Engineer: What is the target?

Analyst: A nucleotide-binding universal stress protein of the UspA family, from Bacillales, possibly just one domain of it. The site is a helical face where a tyrosine sits among charged side chains.

Engineer: Here is the target sequence: MGAYKNILLGVDVHGPEGNKPFQQACAYARDHDATLHIATVLNTKGASTQERMDPKLKELKRQAYEILEDYQQQAKEKGVSHVKMILDTGSPKARITRHLVPEYDIDLVVVGATQGNKLENILLGSDAEGIIREAKCDVLTVRE

And the starting nanobody, numbered sequentially along its chain: EVQLVESGGGLVQAGGSLRLSCVASGITDWNDWVAWYRQPPGNERDWVATIGPRNDSYADSVKGRFTVSRDNAKNTLYLQMNSLEPEDTATYYCWDMIDDIWGQGTLVTVSS

A model of the two together, with the target as the first chain:
């Protein structure tokens, strides 16, 4: 099996504590000396340019960057040498498979499932299946 | 309308120093997530440093030589560049990470 070079982990608004997909992504990044791209996609499907400048969206971006910074710090503490933060906006499945994967030469996408509430399930449940179907790279699905 | 303007670029000898400025206009509140990038001639943009609300971070290639700071009274962000090397030659950009706005860039040329 060839070594992975660029790994993408999609995260939601929850932090890294107890996050099994994050733990697995770090293990793969260490084992392959890969760059770990920690990404979140704020769902703005259908939003106009004016809505993207909305103060509410700006505050969500600030919160997302703080969460991504926590992930980056903890990944470095776990021994991952190269960690990048990515904040994107749009439809999560489409942004991951059609833009982030080719842009960063991602060869492994790590996704997980969360316990069922509507907000957590949008990304991990149905989006995980769509990511598996559409991604042109390996996908690791991690159960929590 | 938000606009970012970098300034302070120029020609400097190796070992010298420059201070770049990034001034935001059209904002009542300055953002607390701003980054400096640079684009060497014929290459892609490379990350240099990020100013966060709690921590600043630096690329390994500039750590210890470059420092970011802000001046709230002037609504300005700075990149202090010391011990400049020819490989620091690039167009330097600031990026408002929240508004997703880039400046037009300022050229830094470091001669040997």
């Amino acid at each position: 099996m060839g070594a992975y070079k660029n790994i993408l982990l999609g995260v939601d608004v929850h932090g890294p504590e107890g996050n099994k997909p994050f733990q697995q992504a770090c293990a793969y990044a260490r084992d392959h000396d890969a760059t770990l791209h920690i990404a979140t996609v704020l769902n703005t499907k259908g939003a106009s340019t004016q809505e993207r400048m909305d103060p509410k969206l700006k505050e969500l971006k600030r919160q997302a960057y703080e969460i991504l910074e926590d992930y980056q710090q903890q990944a470095k503490e776990k021994g991952v040498s190269h960690v990048k933060m990515i904040l994107d906006t749009g439809s999560p499945k489409a942004r991951i498979t059609r833009h982030l994967v080719p842009e960063y030469d991602i060869d492994l996408v790590v996704v997980g499932a969360t316990q069922g509430n509507k907000l957590e399930n949008i990304l991990l449940g149905s989006d995980a299946e769509g990511i598996i179907r559409e991604a042109k790279c390996d996908v690791l699905t991690v159960r929590e | 309308e938000v606009q970012l303007v970098e300034s302070g670029g120029g020609l400097v000898q190796a070992g010298g120093s420059l201070r770049l400025s990034c001034v935001a206009s059209g904002i009542t509140d300055w953002n607390d997530w701003v980054a400096w990038y640079r684009q060497p001639p014929g290459n892609e943009r490379d990350w240099v440093a990020t100013i966060g609300p709690r921590n600043d971070s630096y690329a390994d290639s500039v750590k210890g030589r470059f420092t970011v700071s802000r001046d709230n009274a002037k609504n300005t962000l700075y990149l202090q560049m010391n011990s400049l090397e020819p490989e620091d030659t690039a167009t330097y950009y600031c990026w408002d990470m929240i508004d997703d706005i880039w400046g037009q860039g300022t050229l830094v040329t470091v001669s040997s």

How do they meet?

Analyst: All structures and binding outcomes here are computer predictions, not measurements. The nanobody's Trp33 in CDR1 and Met97 and Ile98 in CDR3 surround target Tyr65. Its Asn31 hydrogen-bonds to target Arg62, while its Arg54 and Asp99 form salt bridges with target Glu66 and Lys58, respectively.

Engineer: Each round changes the parent, the best nanobody so far. What about Asn55Lys with Ile98Glu?

Analyst: Asn55, in CDR2, grazes target Glu69. Ile98 lies against target Lys58, Lys61, Arg62 and Tyr65, with a backbone hydrogen bond to Lys61. Predicted affinity decreases sharply, and no reliable pose emerges. Despite their charged tips, lysine and arginine have greasy stems, which may suit glutamate poorly.

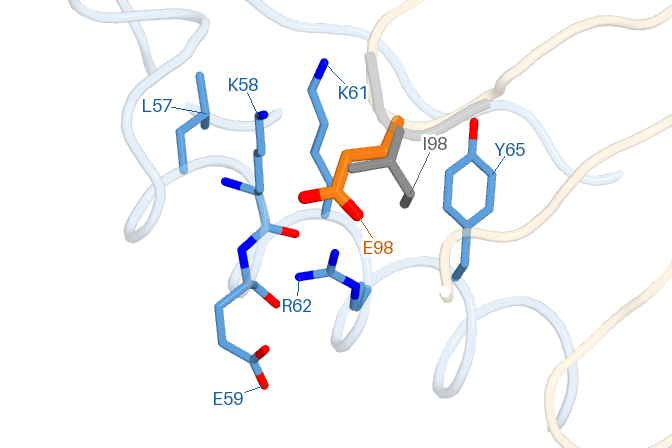
Ile98Glu near target Lys58, Lys61, Arg62 and Tyr65, with the old side chain gray, the new one orange and target residues blue. Dashes in these pictures mark polar contacts in a single prediction; the text goes by what most predictions agree on, which may be fewer bonds.

Engineer: And Trp95Leu with Ile98Gln?

Analyst: Trp95, in CDR3, brushes target Tyr65, beside Ile98's patch. The variant is expected to be a much weaker binder, with no dependable placement. A polar residue at 98 is again suspect, though losing the tryptophan could also unsettle the loop.

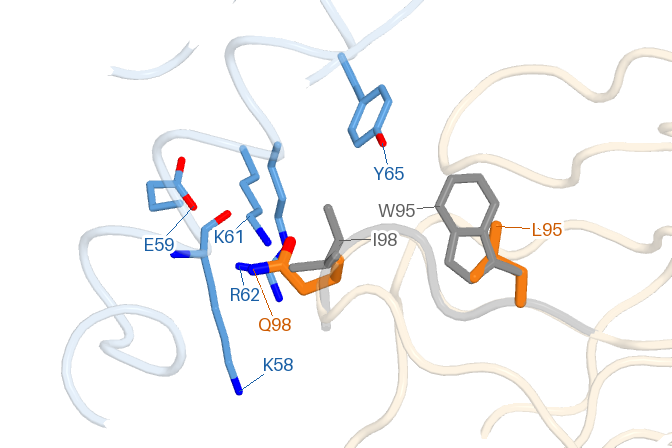
Ile98Gln and Trp95Leu near target Lys61, Arg62 and Tyr65.

Engineer: Arg54Asn with Asp99Arg?

Analyst: The old residues pair with target Glu66 and Lys58. This is predicted to bind far worse, and its position is uncertain. Neither salt bridge can survive, and arginine would probably repel that lysine.

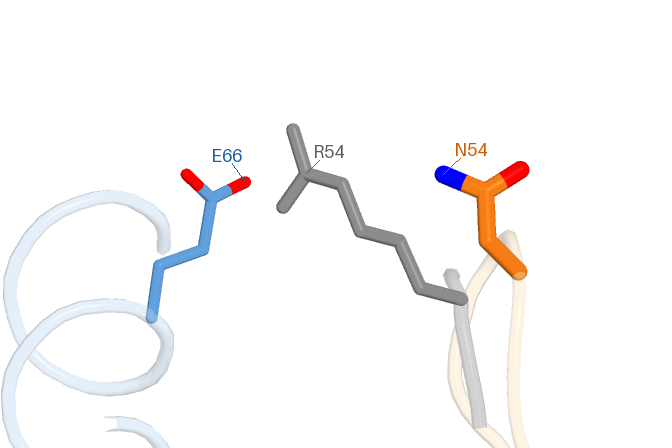
Arg54Asn beside target Glu66.

Engineer: Asp32Tyr with Arg54Pro?

Analyst: Asp32, in CDR1, just reaches target Arg62, and Arg54 holds target Glu66. The pair is expected to hurt badly, leaving no clear pose. Proline removes the charge and constrains the backbone, either of which might matter.

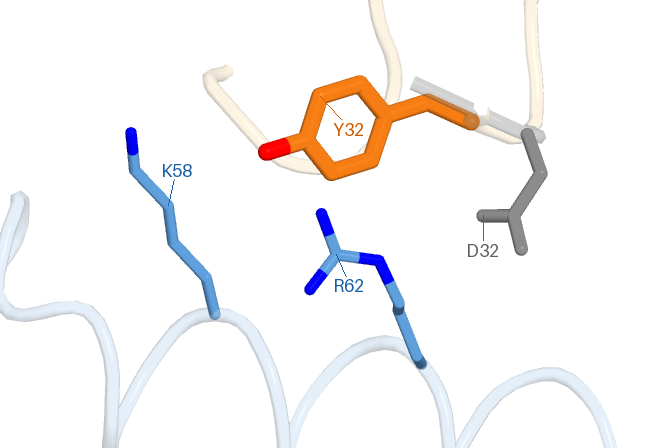
Asp32Tyr near target Lys58 and Arg62.

Engineer: What happens with Trp33Tyr and Ile98Val?

Analyst: Trp33 rests on target Tyr65, Glu66 and Glu69, and Ile98 covers Tyr65 from CDR3. Predicted affinity decreases steeply, without a settled arrangement. Both side chains shrink, perhaps leaving too little cover together.

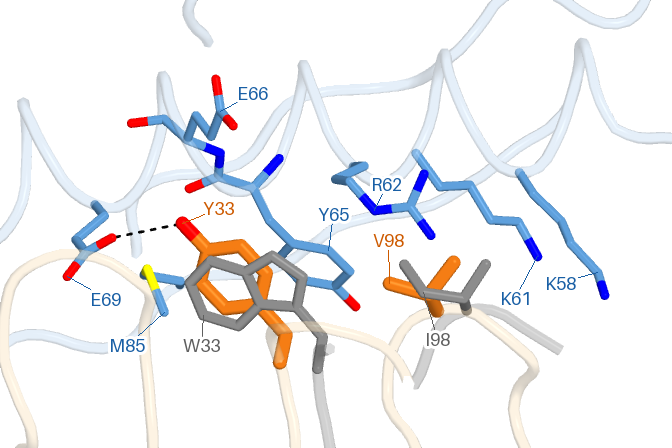
Trp33Tyr and Ile98Val around target Arg62, Tyr65, Glu66 and Glu69.

Engineer: Asn55Lys, Met97Tyr and Asp99Gln together?

Analyst: Asn55 skims target Glu69, Met97 leans on target Tyr65, and Asp99 pairs with target Lys58. A much weaker binder is expected, with no trustworthy pose. The lost charge or a rigid ring replacing flexible methionine could be responsible.

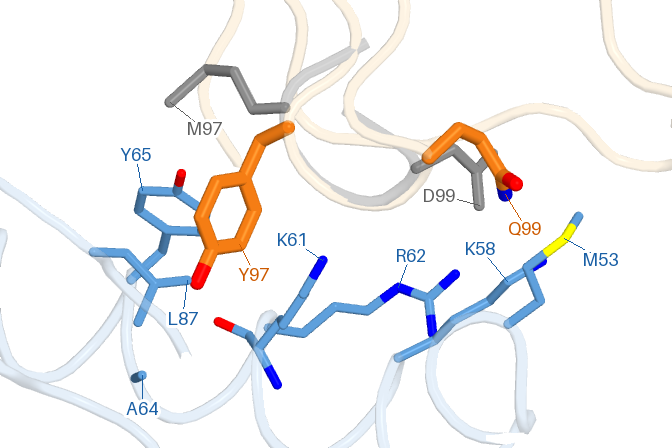
Met97Tyr and Asp99Gln near target Lys58, Lys61 and Tyr65.

Engineer: Trp33Tyr with Arg54Leu?

Analyst: Both old residues contact target Glu66, Trp33 by packing and Arg54 by charge. The variant is predicted to bind far worse and cannot be placed reliably. A smaller ring and an uncharged neighbor plausibly loosen that shared hold.

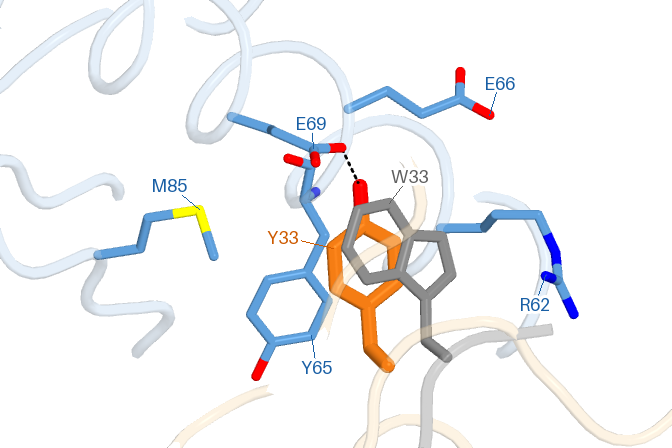
Trp33Tyr near target Tyr65, Glu66 and Glu69.

Engineer: Pro53Asn, Arg54Phe and Asp99Asn?

Analyst: Pro53, in CDR2, lightly meets target Glu66, and the other two supply the salt bridges. These are expected to hurt greatly, and the pose is unresolved. Asparagine keeps aspartate's shape, so charge may be what counts at 99, but the accompanying changes cloud that.

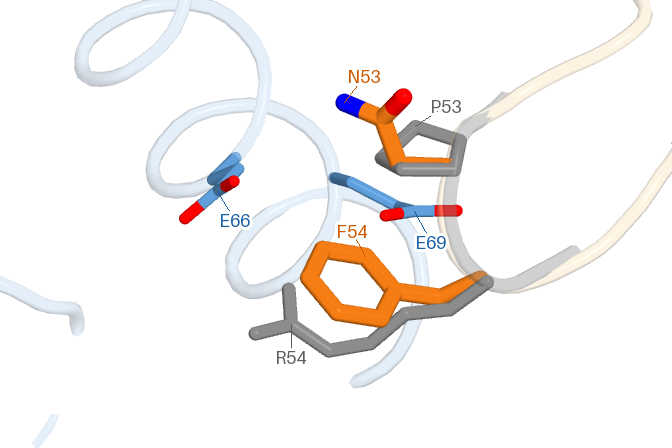
Arg54Phe and Pro53Asn near target Glu66 and Glu69.

Engineer: Asp32Tyr with Ile98Val?

Analyst: Both old residues reach target Arg62, Asp32 only marginally. Predicted affinity decreases, though less drastically than in earlier rounds. There is no firm pose to explain why.

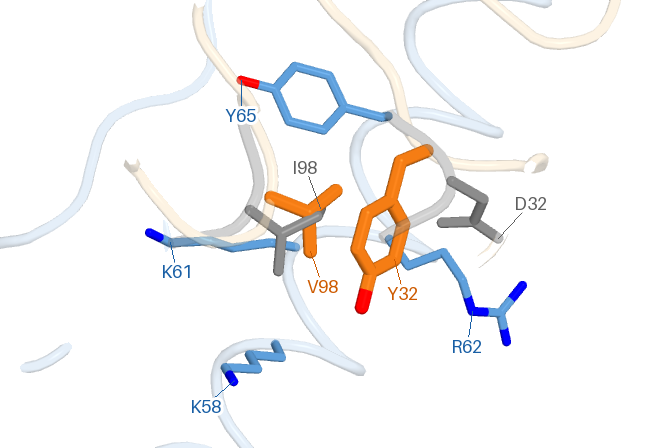
Ile98Val and Asp32Tyr near target Lys58, Lys61, Arg62 and Tyr65.

Engineer: Pro53Leu with Arg54Lys?

Analyst: Pro53 grazes target Glu66, and Arg54 pairs with it. The variant is predicted to bind better and becomes the parent. Lys54 now bridges to target Asp70 and lies against target Glu69. That glutamate gains hydrogen bonds from Trp33 and the backbone at binder positions 53 to 55. Unlike proline, leucine has a backbone NH to donate, so the loop may cradle the carboxylate better while lysine keeps the positive charge. Neither change is tested alone.

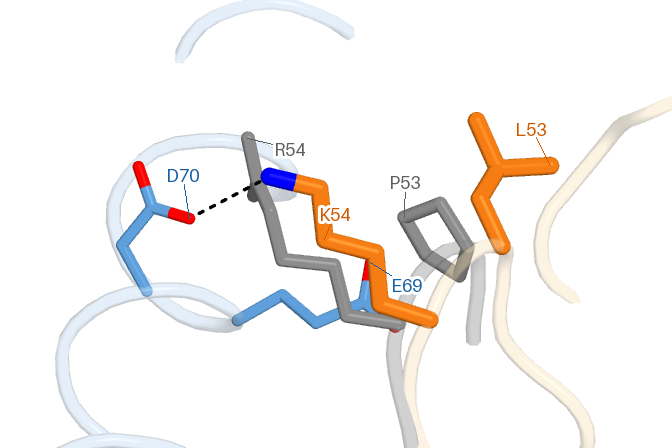
Arg54Lys and Pro53Leu beside target Glu69 and Asp70.

Engineer: From that parent, Asp32Tyr with Ser57Asp?

Analyst: Asp32 now has a salt bridge to target Arg62, while Ser57, in CDR2, brushes target Gln72. This is expected to be a stronger binder, and both changes carry forward. Asp57 hydrogen-bonds to Gln72 and pairs with target Lys76, Leu53 settles against target Glu66, and Tyr32 has no steady contact. The new charge pair is the likelier contributor, though it is not isolated.

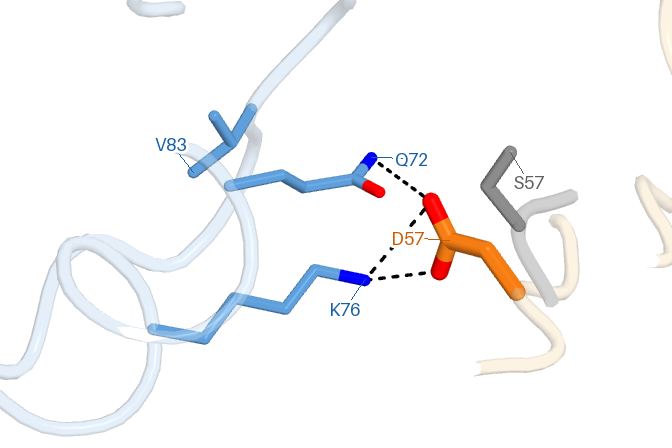
Ser57Asp near target Gln72 and Lys76.

Engineer: Trp33Tyr, Leu53Ile and Asp99Arg?

Analyst: Trp33 covers target Arg62, Tyr65 and Glu66. It and Leu53's backbone hydrogen-bond to target Glu69, and Asp99 holds target Lys58. Predicted affinity decreases greatly, with no convincing pose. Tyrosine may fail to reproduce the indole's hydrogen bond, and arginine again confronts a lysine.

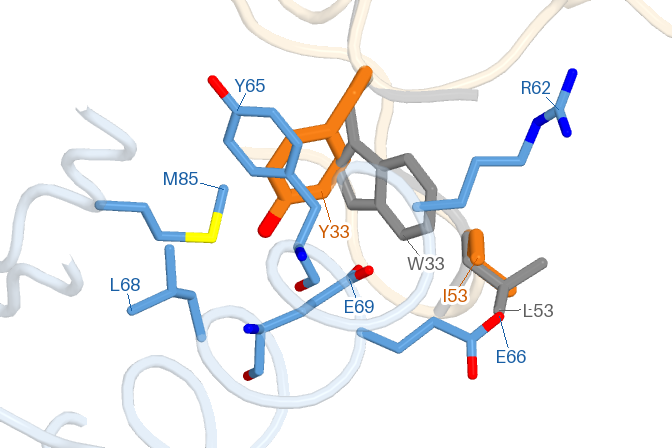
Trp33Tyr and Leu53Ile near target Tyr65, Glu66 and Glu69.

Engineer: Ile27Gln with Asp57Leu?

Analyst: Ile27, in CDR1, has no lasting target contact, whereas Asp57 engages target Gln72 and Lys76. The pair is expected to hurt severely, and placement is unreliable. Leucine can make neither polar interaction, a likely cost.

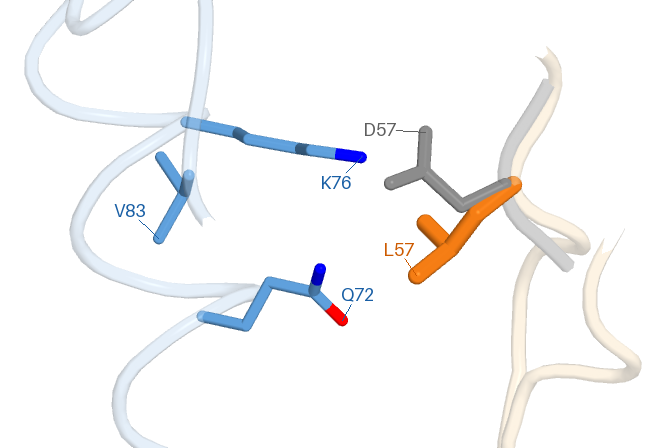
Asp57Leu near target Gln72 and Lys76.

Engineer: Asn55Arg with Asp57Lys?

Analyst: Asn55 lies against target Glu69 and Gln73, bonding to Glu69 through its backbone, and Asp57 pairs with target Lys76. This is predicted to bind much worse, without a definite pose. Added positive charge near Lys76 is probably repelled.

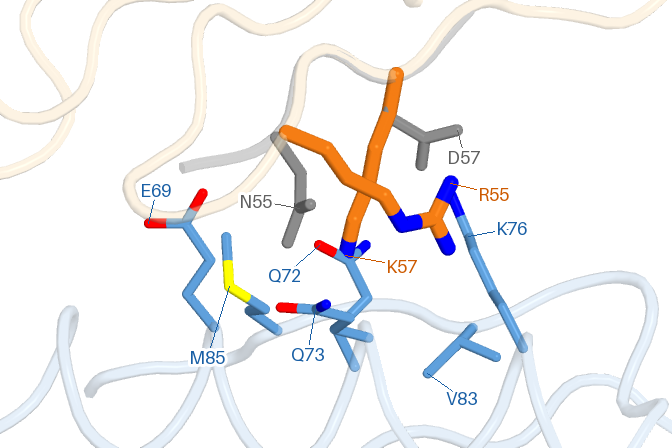
Asp57Lys and Asn55Arg near target Glu69, Gln72, Gln73 and Lys76.

Engineer: Leu53Pro, Lys54Arg and Asp57Lys?

Analyst: Leu53 and Lys54 grip target Glu69, with Lys54 also pairing with target Asp70 and Asp57 with target Lys76. A far weaker binder is expected, and no pose is dependable. Proline forfeits the backbone NH, and the charge reversal at 57 likely adds to the damage.

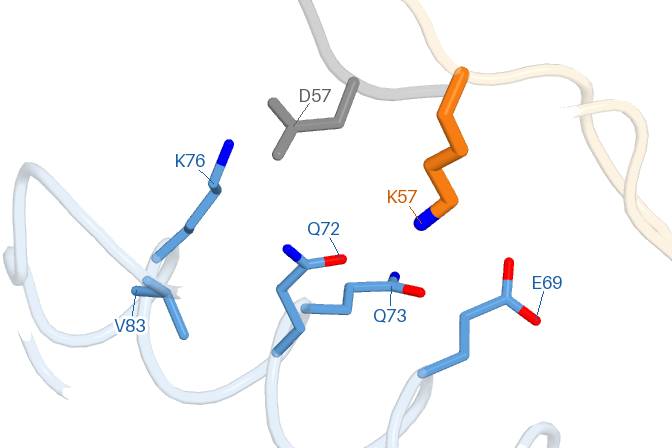
Asp57Lys near target Gln72 and Lys76.

Engineer: Leu53Arg, Asp56Thr and Ile98Val?

Analyst: Leu53 contacts target Glu66 and Glu69, Asp56 in CDR2 has no steady partner, and Ile98 occupies its original patch. Predicted affinity increases, making this the parent. Arg53 keeps leucine's contacts, and Thr56 grazes target Lys76. Val98 stays against target Lys58, Arg62 and Tyr65 but loses Lys61, and Asn55 no longer packs against Glu69. The contacts don't explain the gain, though a more positive CDR2 may suit the nearby acids. Valine, present in two earlier setbacks, is evidently tolerated here.

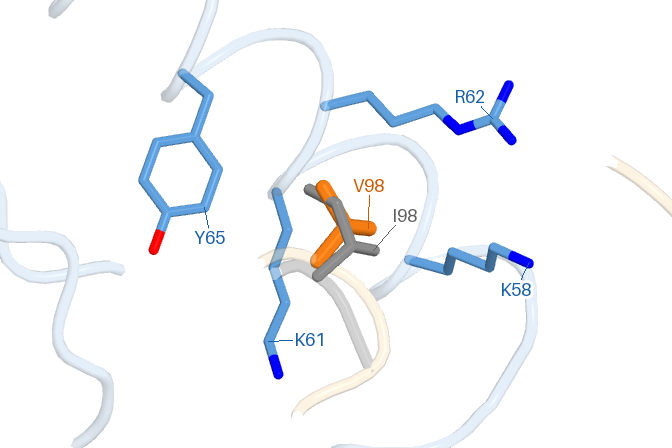
Ile98Val near target Lys58, Lys61, Arg62 and Tyr65.

Engineer: Gly52Ala with Asp57Ile?

Analyst: Gly52, in CDR2, skims target Glu69, and Asp57 pairs with target Lys76. The variant is predicted to bind far worse. Ala52 and Trp33 press against Glu69, while Ile57 only brushes target Gln72, Lys76 and Met85. Hydrogen bonds from Trp33 to Glu69 and from Asn31 to target Arg62 disappear, as does framework Trp47's contact with target Lys84. The lost salt bridge probably matters, and the added methyl may crowd Glu69.

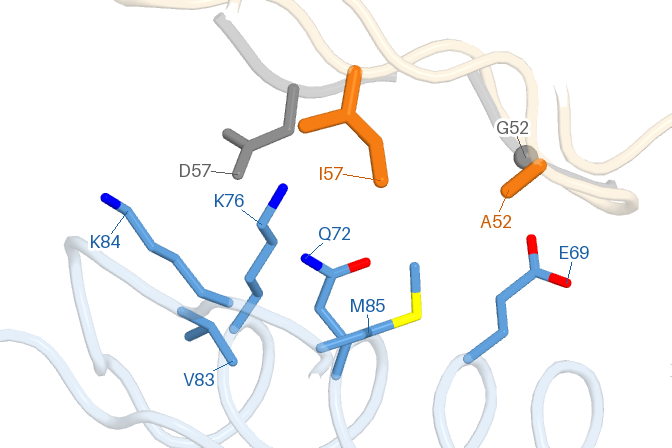
Asp57Ile and Gly52Ala near target Glu69, Gln72, Lys76 and Met85.

Engineer: Which design is best overall?

Analyst: The one carrying Asp32Tyr, Pro53Arg, Arg54Lys, Asp56Thr, Ser57Asp and Ile98Val. It is predicted to bind far better than the start, with moderate confidence in the interface. Its sequence is: EVQLVESGGGLVQAGGSLRLSCVASGITDWNYWVAWYRQPPGNERDWVATIGRKNTDYADSVKGRFTVSRDNAKNTLYLQMNSLEPEDTATYYCWDMVDDIWGQGTLVTVSS

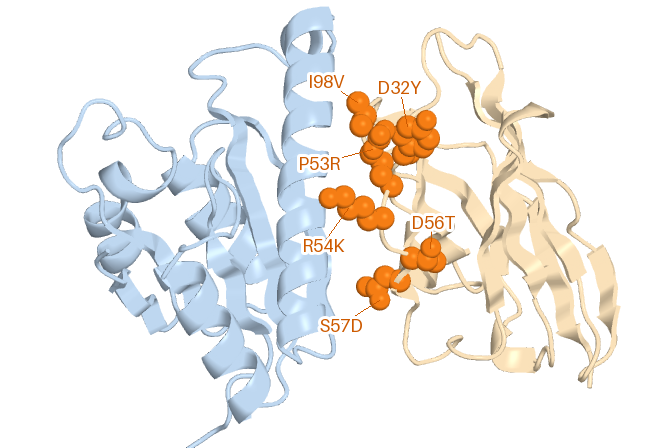
The whole final complex, with the target pale blue, the binder pale orange and side chains that differ from the start as orange spheres.

Engineer: What does this target want from a binder?

Analyst: The predictions favor a nonpolar center, with Trp33, Met97 and valine or isoleucine at 98 covering target Tyr65. They favor hydrogen bonds to target Glu69 from Trp33 and the backbone of binder residues 53 to 55. Around these go matched charges: Lys54 for target Asp70, Asp57 for target Lys76, Asp99 for target Lys58, and Asp29, helped by Asn31, for target Arg62. Framework Trp47 and Asp60 add contacts with Lys84 and His82 on a target strand.

They disfavor proline at 53, a smaller ring at 33, polar side chains at 98, and neutralizing or reversing the charges at 54, 57 and 99. Every round combines changes, so these preferences remain inferences.